Student: How does a binder hold a site where a strand's exposed backbone lies among charged side chains and greasy leucines? The target is a molybdopterin oxidoreductase from Spirochaetota, possibly a single domain of it, and the binder is a nanobody, numbered sequentially along its chain.

Target: MNGGRQSEGRELVCIACPVGCRLRVFQEQGEIRVQGNQCEKGDTYGREELLAPRRVVTATVRLAGSALRRLPVKTHRPLPREHITALLTEASRLEVQAPVARGQVLLGDFLGTGVDLVATRTVPAYDR

Starting binder: QVQLVESGGRLVQTGGSLRLSCAASGDTSSIYAMGWFRQAPGKEREFVAAINWDGTIRYYADSVAGRFTISRDNAKNTVALQMNSLKPEDTAIYYCAAQNSFRWNAPYDYWGQGTQVTVSS

Here is the predicted structure of the unmutated complex.
């Protein structure tokens, strides 16, 4: 049983208010709710931050020089949702040469976000 | 400064193959990546392919993936573009370029003068 059912809440410090209110932003019955704001600007700010989700993205890229033809990859940190399609498009254009080390950076600082695309497993070169 | 010199451009028939080469000279120690761009008459220059300095990461535009292969020569200052299954739309001046970092949106710092590739029907 999930005790945290509808709460996908997130705590924020509001930058729209000089006091810097601590906000709790969550979704309830399909509606976005903001708690802790002391003015209308904090309510607006909280809603906008919740609507800009981030995700860890997983994919595969072409791999050369190994028995494995596709290399599993992921972002090392959550990427803004608006950039996921662009990342997957760029990943489709990559070819990586084995050997590959787990954690090796394949695309660094994607679109200036500070998010890297990295290998998720070590793959030895095909040398027999 | 870095100088880039392309070679190998010529006339070939549709379906044919051609290998371009780019030699880098000068202060090459800071070059992280080299690549190829092309410009057809009346069009903007477009990215074709790139390779990082040790050859482990290669990147291709969708229009050439599976047909073109970028590689490094063992001389380490030479990059090649093998072009197979050539089409008339591959007709362009091909430019070699080099950059100090390998980023998708980073500008390329050095450019060659270009080599003409013409693909006849």
């Amino acid at each position: 049983m999930n005790g945290g059912r509808q709460s996908e809440g997130r705590e924020l410090v509001c930058i729209a208010c000089p006091v810097g209110c601590r906000l709790r932003v969550f979704q309830e019955q399909g509606e976005i709710r903001v708690q802790g704001n002391q003015c209308e600007k904090g309510d607006t700010y909280g809603r906008e931050e919740l609507l800009a989700p981030r995700r860890v993205v997983t994919a595969t890229v072409r791999l050369a020089g190994s028995a494995l033809r596709r290399l599993p990859v992921k972002t090392h940190r959550p990427l803004p949702r608006e950039h996921i399609t662009a990342l997957l498009t760029e990943a489709s254009r990559l070819e990586v040469q084995a050997p590959v080390a787990r954690g090796q950076v394949l695309l660094g600082d994607f679109l200036g976000t500070g998010v890297d695309l990295v290998a998720t497993r070590t793959v030895p070169a095909y040398d027999r | 400064q870095v100088q880039l010199v392309e070679s190998g451009g010529r006339l070939v028939q549709t379906g044919g193959s051609l290998r371009l080469s780019c030699a880098a000279s000068g202060d090459t120690s800071s070059i992280y990546a080299m690549g190829w761009f092309r410009q057809a008459p009346g069009k903007e220059r477009e990215f074709v392919a790139a390779i990082n300095w040790d050859g482990t990461i290669r990147y291709y535009a969708d229009s050439v993936a599976g047909r073109f292969t970028i590689s490094r020569d063992n001389a380490k200052n030479t990059v090649a573009l093998q072009m197979n299954s050539l089409k008339p739309e591959d007709t362009a001046i091909y430019y070699c370029a080099a950059q100090n970092s390998f980023r998708w949106n980073a500008p390329y710092d050095y450019w060659g003068q270009g080599t003409q590739v013409t693909v006849s029907s």

Tutor: Everything we say about structure and binding is computed, not measured. Initially, the binder's CDR2 region pairs its backbone with the target's Arg93, Glu95 and Gln97, while its CDR3 residue Trp104 rests on the target's Glu90 and Leu107.

Student: The binder's Ile57 in CDR2 lies against the target's Leu106, and its Arg103 in CDR3 grazes the target's Gly108. Is binding impaired by I57M with R103K?

Tutor: Yes, severely, in the prediction. No reliable pose emerges, so contacts can't tell us which substitution is responsible.

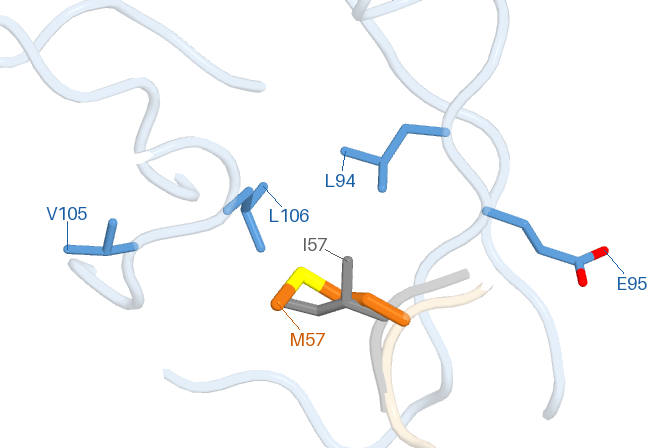
I57M near the target's Glu95 and Leu106, with the old side chain gray, the new one orange and target residues blue. The close-ups each come from a single predicted structure, whose polar contacts are dashed; the description keeps to bonds found in a majority of the models.

Student: The binder's Tyr59 in CDR2 hydrogen-bonds to the target's Glu90 and leans on it, Arg93 and Leu94. Its Asn105 in CDR3 has no lasting contact. Does Y59K with N105G sacrifice binding strength?

Tutor: No, predicted strength improves, making this the running best. Lys59 forms a salt bridge with the target's Glu90 and still lies along Arg93 and Leu94. The charge pairing plausibly helps, though the binder's Gly105 could contribute without touching the target.

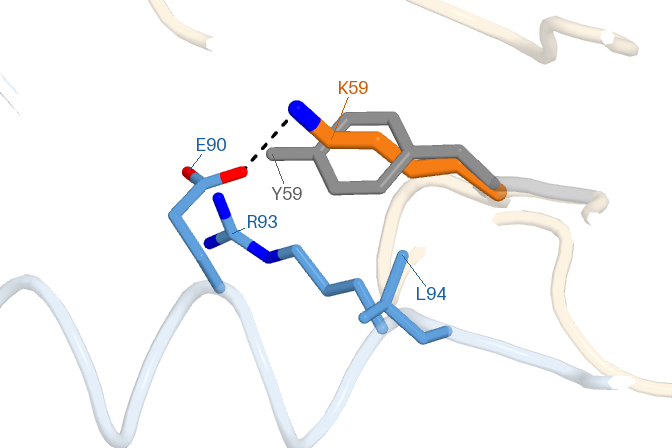
Y59K beside the target's Glu90, Arg93 and Leu94.

Student: The binder's Arg58 in CDR2 has a backbone hydrogen bond and a salt bridge to the target's Glu95, and hydrogen-bonds to Gln97. Its Arg103 now forms a salt bridge with the target's Asp109. Determine whether binding rises after R58F with R103K.

Tutor: No, it falls steeply in the model, leaving no trustworthy pose. Phenylalanine can't pair with an acid, which may matter, but the two substitutions aren't separated.

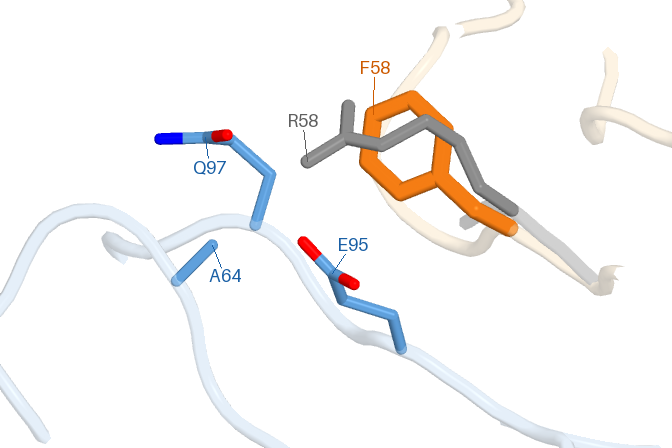
R58F beside the target's Glu95 and Gln97.

Student: The binder's Ile57 still meets the target's Leu106. Does I57V bring about stronger binding than that of the running best?

Tutor: No, predicted binding roughly matches it, so isoleucine stays. Valine, a carbon shorter but also branched next to the backbone, still reaches the target's Leu106.

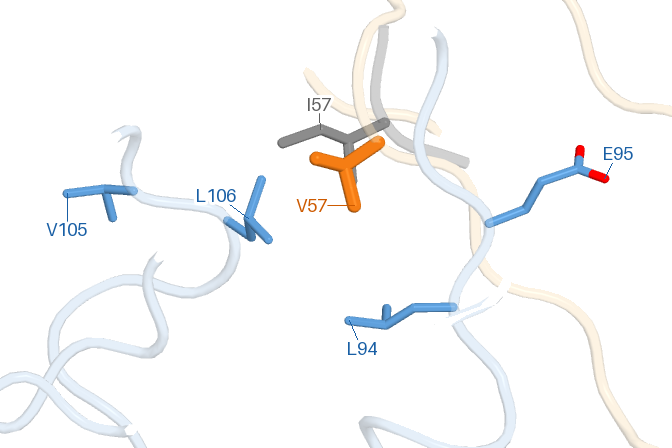
I57V near the target's Leu94, Val105 and Leu106.

Student: The binder's Thr56 in CDR2 pairs backbones with the target's Gln97, and its Arg58 holds the target's Glu95 and Gln97. Would T56L with R58M hurt the grip?

Tutor: Yes, the predicted grip weakens greatly. Both backbone bonds survive, and the new side chains settle against the target's Gln97 and Glu95. But arginine's salt bridge and hydrogen bond to Gln97 are gone, and greasy contact seems a poor replacement.

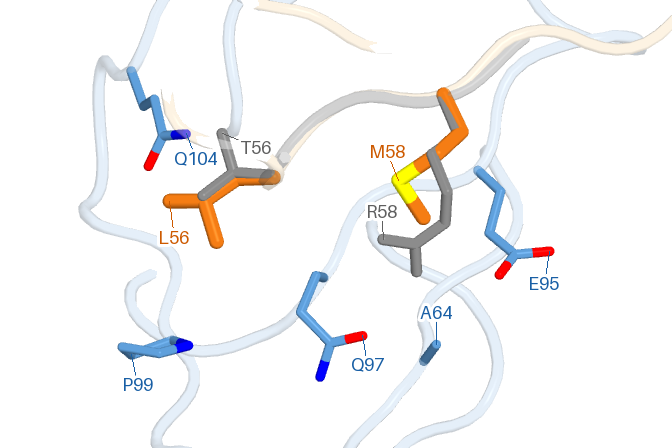
T56L and R58M near the target's Glu95, Gln97 and Gln104.

Student: Is binding impaired by R58K alone, which keeps a positive charge facing the target's Glu95 and Gln97?

Tutor: Yes, it's predicted to be impaired. Lysine retains only the backbone bond to the target's Glu95. This isolates the position: charge alone seems insufficient, probably because arginine's longer reach and broad guanidinium group can serve both target residues.

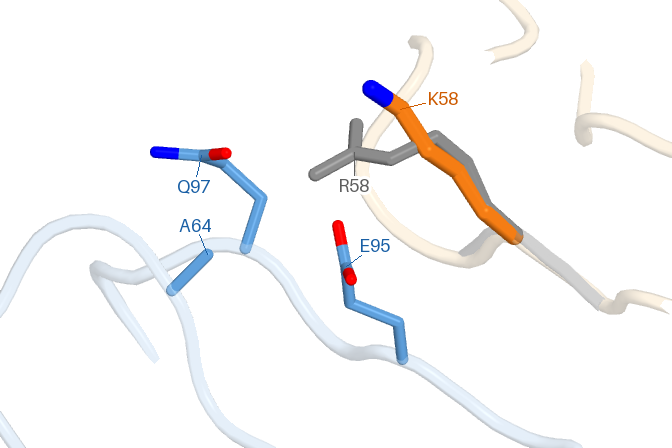
R58K beside the target's Glu95 and Gln97.

Student: Does T56V with R58K sacrifice strength? The binder's threonine pairs with the backbone of the target's Gln97, and its arginine engages Glu95 and Gln97.

Tutor: Yes, a great deal of predicted strength is lost. Only the backbone bonds remain at these positions. This fares worse than R58K alone, suggesting a further cost from replacing threonine's hydroxyl with a methyl, though the contacts don't show why.

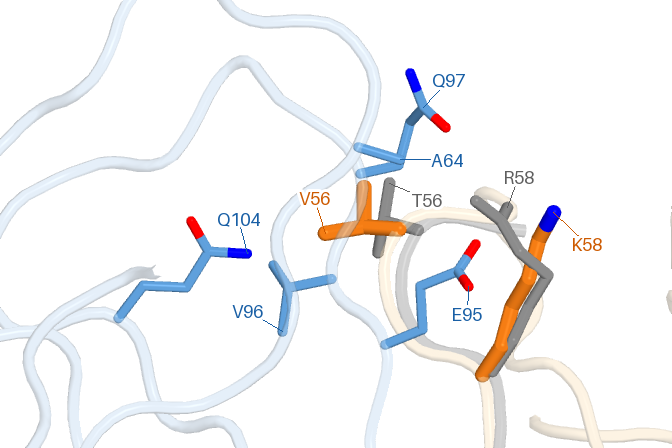
T56V and R58K near the target's Glu95, Val96 and Gln97.

Student: The binder's Gly55 in CDR2 just brushes the target's Gln97, and its Ile57 sits on the target's Leu106. Determine whether binding rises after G55W with I57H.

Tutor: No, computed binding drops sharply, with no dependable pose. Tryptophan may crowd the loop, or polar histidine may suit a leucine partner poorly.

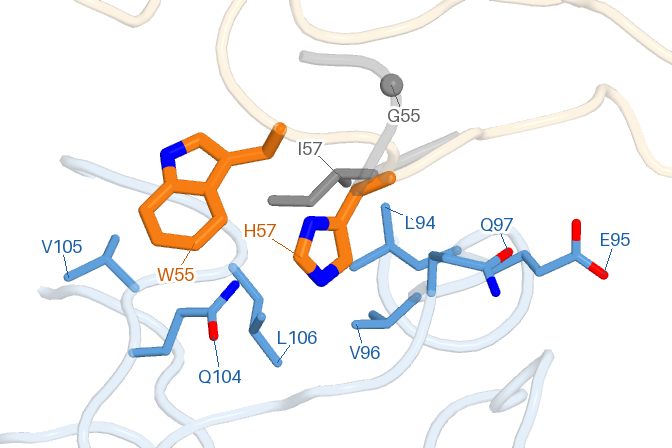
G55W and I57H laid onto the earlier design's pose, near the target's Gln97 and Leu106.

Student: The binder's Thr56 bonds through its backbone to the target's Gln97, while its Phe102 in CDR3 has no consistent partner. Does T56A with F102I bring about stronger binding?

Tutor: No, the prediction is about level, and neither is kept. Ala56 preserves the backbone bond, and Ile102 only skims the target's Val105 and Gly108. Threonine's hydroxyl appears dispensable here.

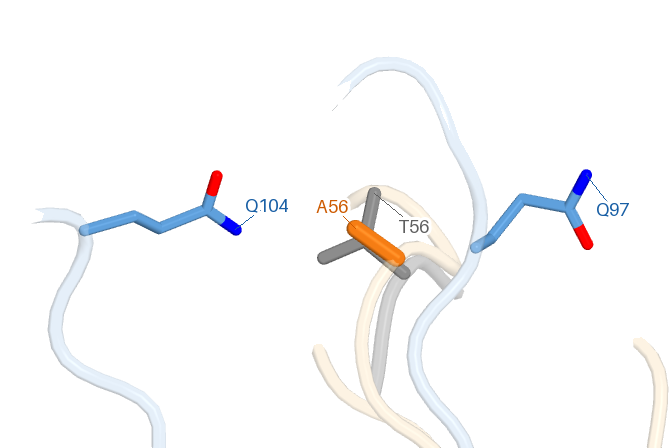
T56A near the target's Gln97 and Gln104.

Student: The binder's Ile57 contacts the target's Leu106, and its Arg103 pairs with the target's Asp109. Would I57L with R103Y hurt the grip?

Tutor: Yes, it's expected to weaken markedly. Leu57 makes only glancing contact with the target's Glu95, Val96 and Leu106, and Tyr103 lies against Asp109 without a salt bridge. Either altered branching or lost charge could be responsible.

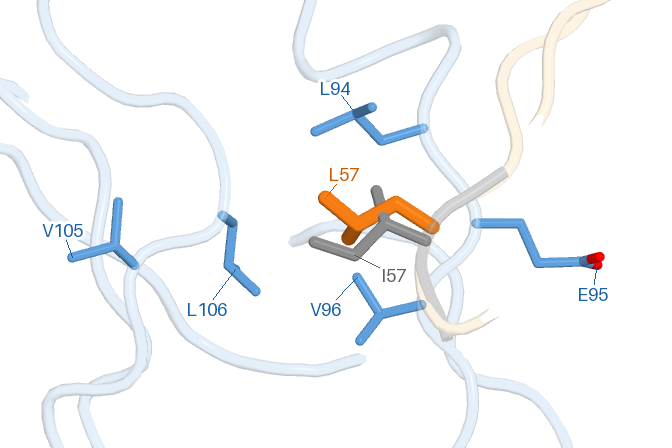
I57L near the target's Glu95, Val96 and Leu106.

Student: The binder's Thr56 has its backbone bond to the target's Gln97, and its Gln99 in CDR3 has no steady contact. Is binding impaired by T56S with Q99R?

Tutor: Not at all; it's predicted to be enhanced, and this becomes the running best. Ser56 keeps the bond, and Arg99 finds no steady partner either. The binder's Phe102 now meets the target's Gly108, and its Arg58 lies against Glu95. The effect may be indirect, and neither substitution can claim it alone.

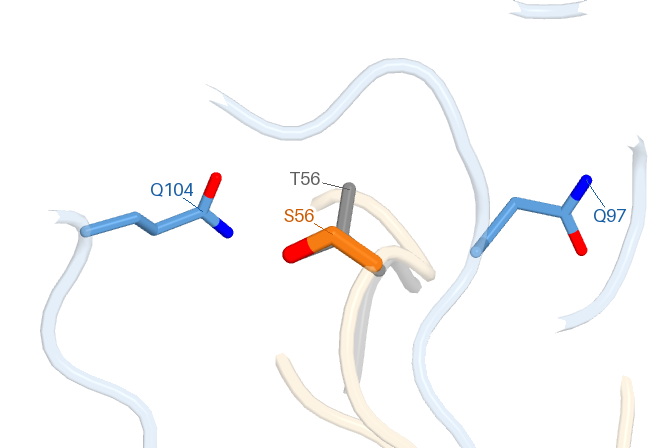
T56S near the target's Gln97 and Gln104.

Student: The binder's Ile57 covers the target's Leu106, and its Arg58 holds the target's Glu95 and Gln97. Does I57Q with R58S sacrifice strength?

Tutor: Yes, heavily, by the prediction, and no convincing pose remains. Glutamine is a polar partner for leucine, and serine is short and uncharged, so both contacts probably suffer.

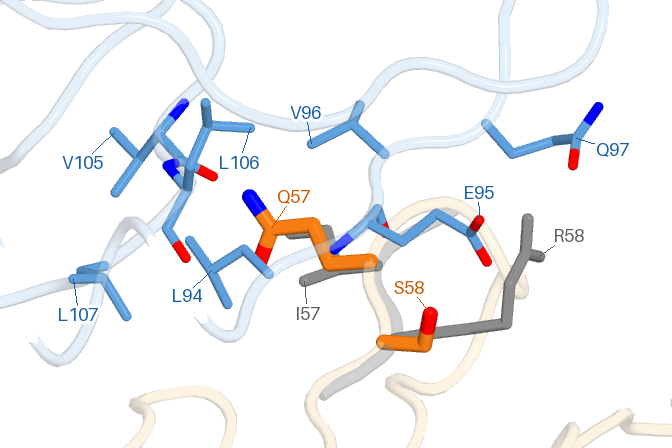
I57Q and R58S laid onto the earlier design's pose, near the target's Glu95, Gln97 and Leu106.

Student: The binder's Lys59 pairs with the target's Glu90 and lies along Arg93 and Leu94, while its Ile57 meets Leu106. Determine whether binding rises after I57T with K59Y.

Tutor: No, modelled binding falls. Thr57 hardly reaches the target's Leu106, and Tyr59 rests on the target's Leu94 and Leu107 with no bond to Glu90. Either loss could matter.

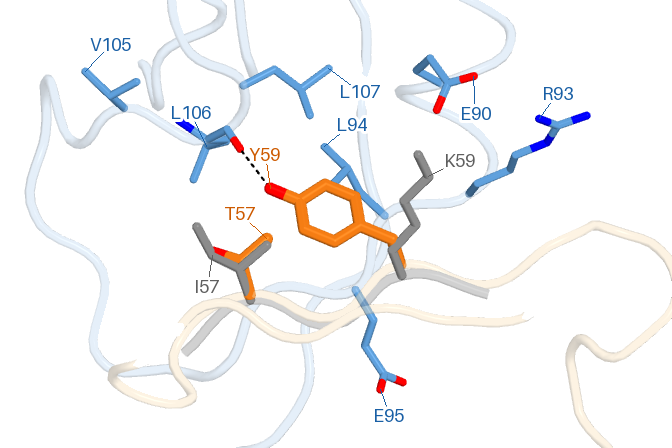
I57T and K59Y near the target's Glu90, Leu94, Leu106 and Leu107.

Student: With Ser56 and Arg99 now in the binder, its Ile57 still touches the target's Leu106. Does I57V bring about stronger binding this round?

Tutor: Yes, stronger binding is predicted, and valine joins the running best. It keeps the Leu106 contact, while the binder's Phe102, Arg103 and Trp104 gain contacts with the target's Asp109, Gly112 and Leu94, respectively; Trp104 stops leaning on Leu111. The smaller side chain may let CDR3 settle differently. Since I57V was neutral earlier, its benefit seems to depend on the surrounding sequence.

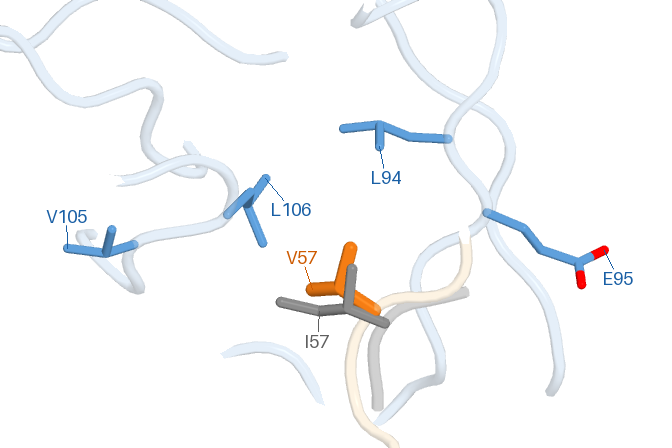
I57V near the target's Leu94, Glu95 and Leu106.

Student: The binder's Lys59 has its salt bridge to the target's Glu90, and its Phe102 rests on the target's Val105, Gly108 and Asp109. Would K59Y with F102P hurt the grip?

Tutor: No, predicted binding holds about steady, and the running best is unchanged. Tyr59 hydrogen-bonds to the target's Glu90 and lies against Arg93 and Leu94, while Pro102 merely grazes Gly108. Neither lysine nor phenylalanine looks indispensable.

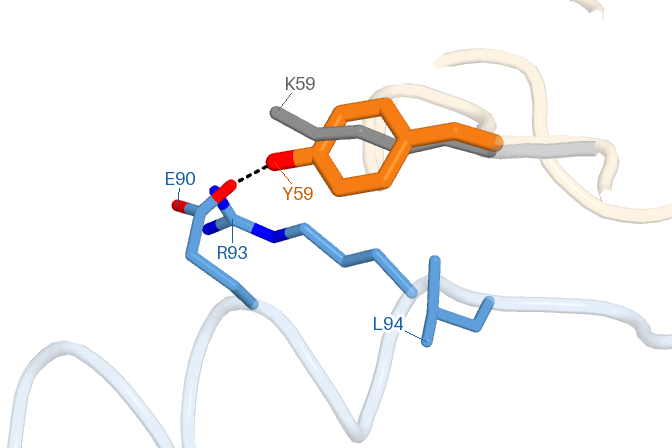
K59Y beside the target's Glu90, Arg93 and Leu94.

Student: The binder's Val57 sits on the target's Leu106, and its Arg58 engages the target's Glu95 and Gln97. Is binding impaired by V57I with R58Y?

Tutor: Yes, badly, according to the model, which finds no credible pose. Isoleucine was tolerated before, so losing arginine is the likelier cause.

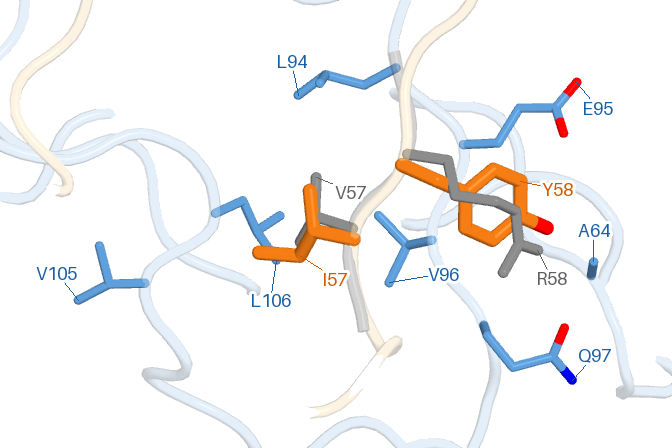
V57I and R58Y near the target's Glu95, Gln97 and Leu106.

Student: Which design comes out best overall?

Tutor: The one carrying T56S, I57V, Y59K, Q99R and N105G. It has a confidently modelled interface and is predicted to bind far better than the start.

Final binder: QVQLVESGGRLVQTGGSLRLSCAASGDTSSIYAMGWFRQAPGKEREFVAAINWDGSVRKYADSVAGRFTISRDNAKNTVALQMNSLKPEDTAIYYCAARNSFRWGAPYDYWGQGTQVTVSS

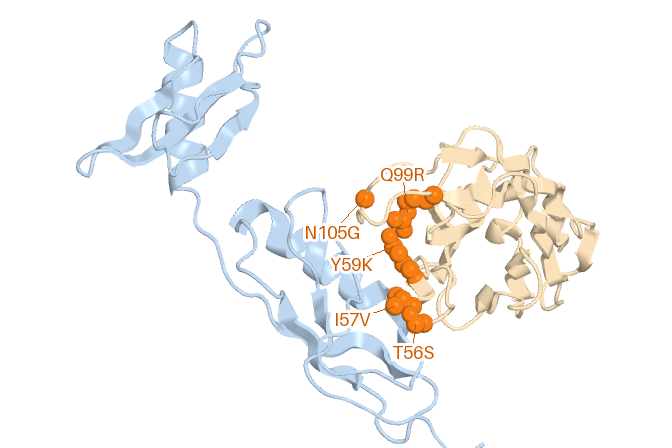
The final complex, with the target pale blue, the binder pale orange and side chains that differ from the start as orange spheres.

Student: So what does this target want from a binder?

Tutor: The predictions favor backbone pairing from binder positions 56, 58 and 60 to the target's Gln97, Glu95 and Arg93. Along that stretch, they favor a small side chain at 56, valine or isoleucine at 57 against the target's Leu106, and above all arginine at 58. Position 59 suits a side chain that bonds to the target's Glu90, either lysine or, in some settings, tyrosine.

The binder's Asp62 pairs with the target's Arg93, and its Trp104 nestles among the target's Glu90, Leu94, Leu107 and Phe110, though neither is varied. Its Arg103 pairs with the target's Asp109 and looks worth keeping.

The predictions argue most clearly against replacing the binder's Arg58, even with lysine. They also discourage larger greasy residues at 56, polar or differently shaped ones at 57, and replacing Arg103, although those warnings all come from paired substitutions.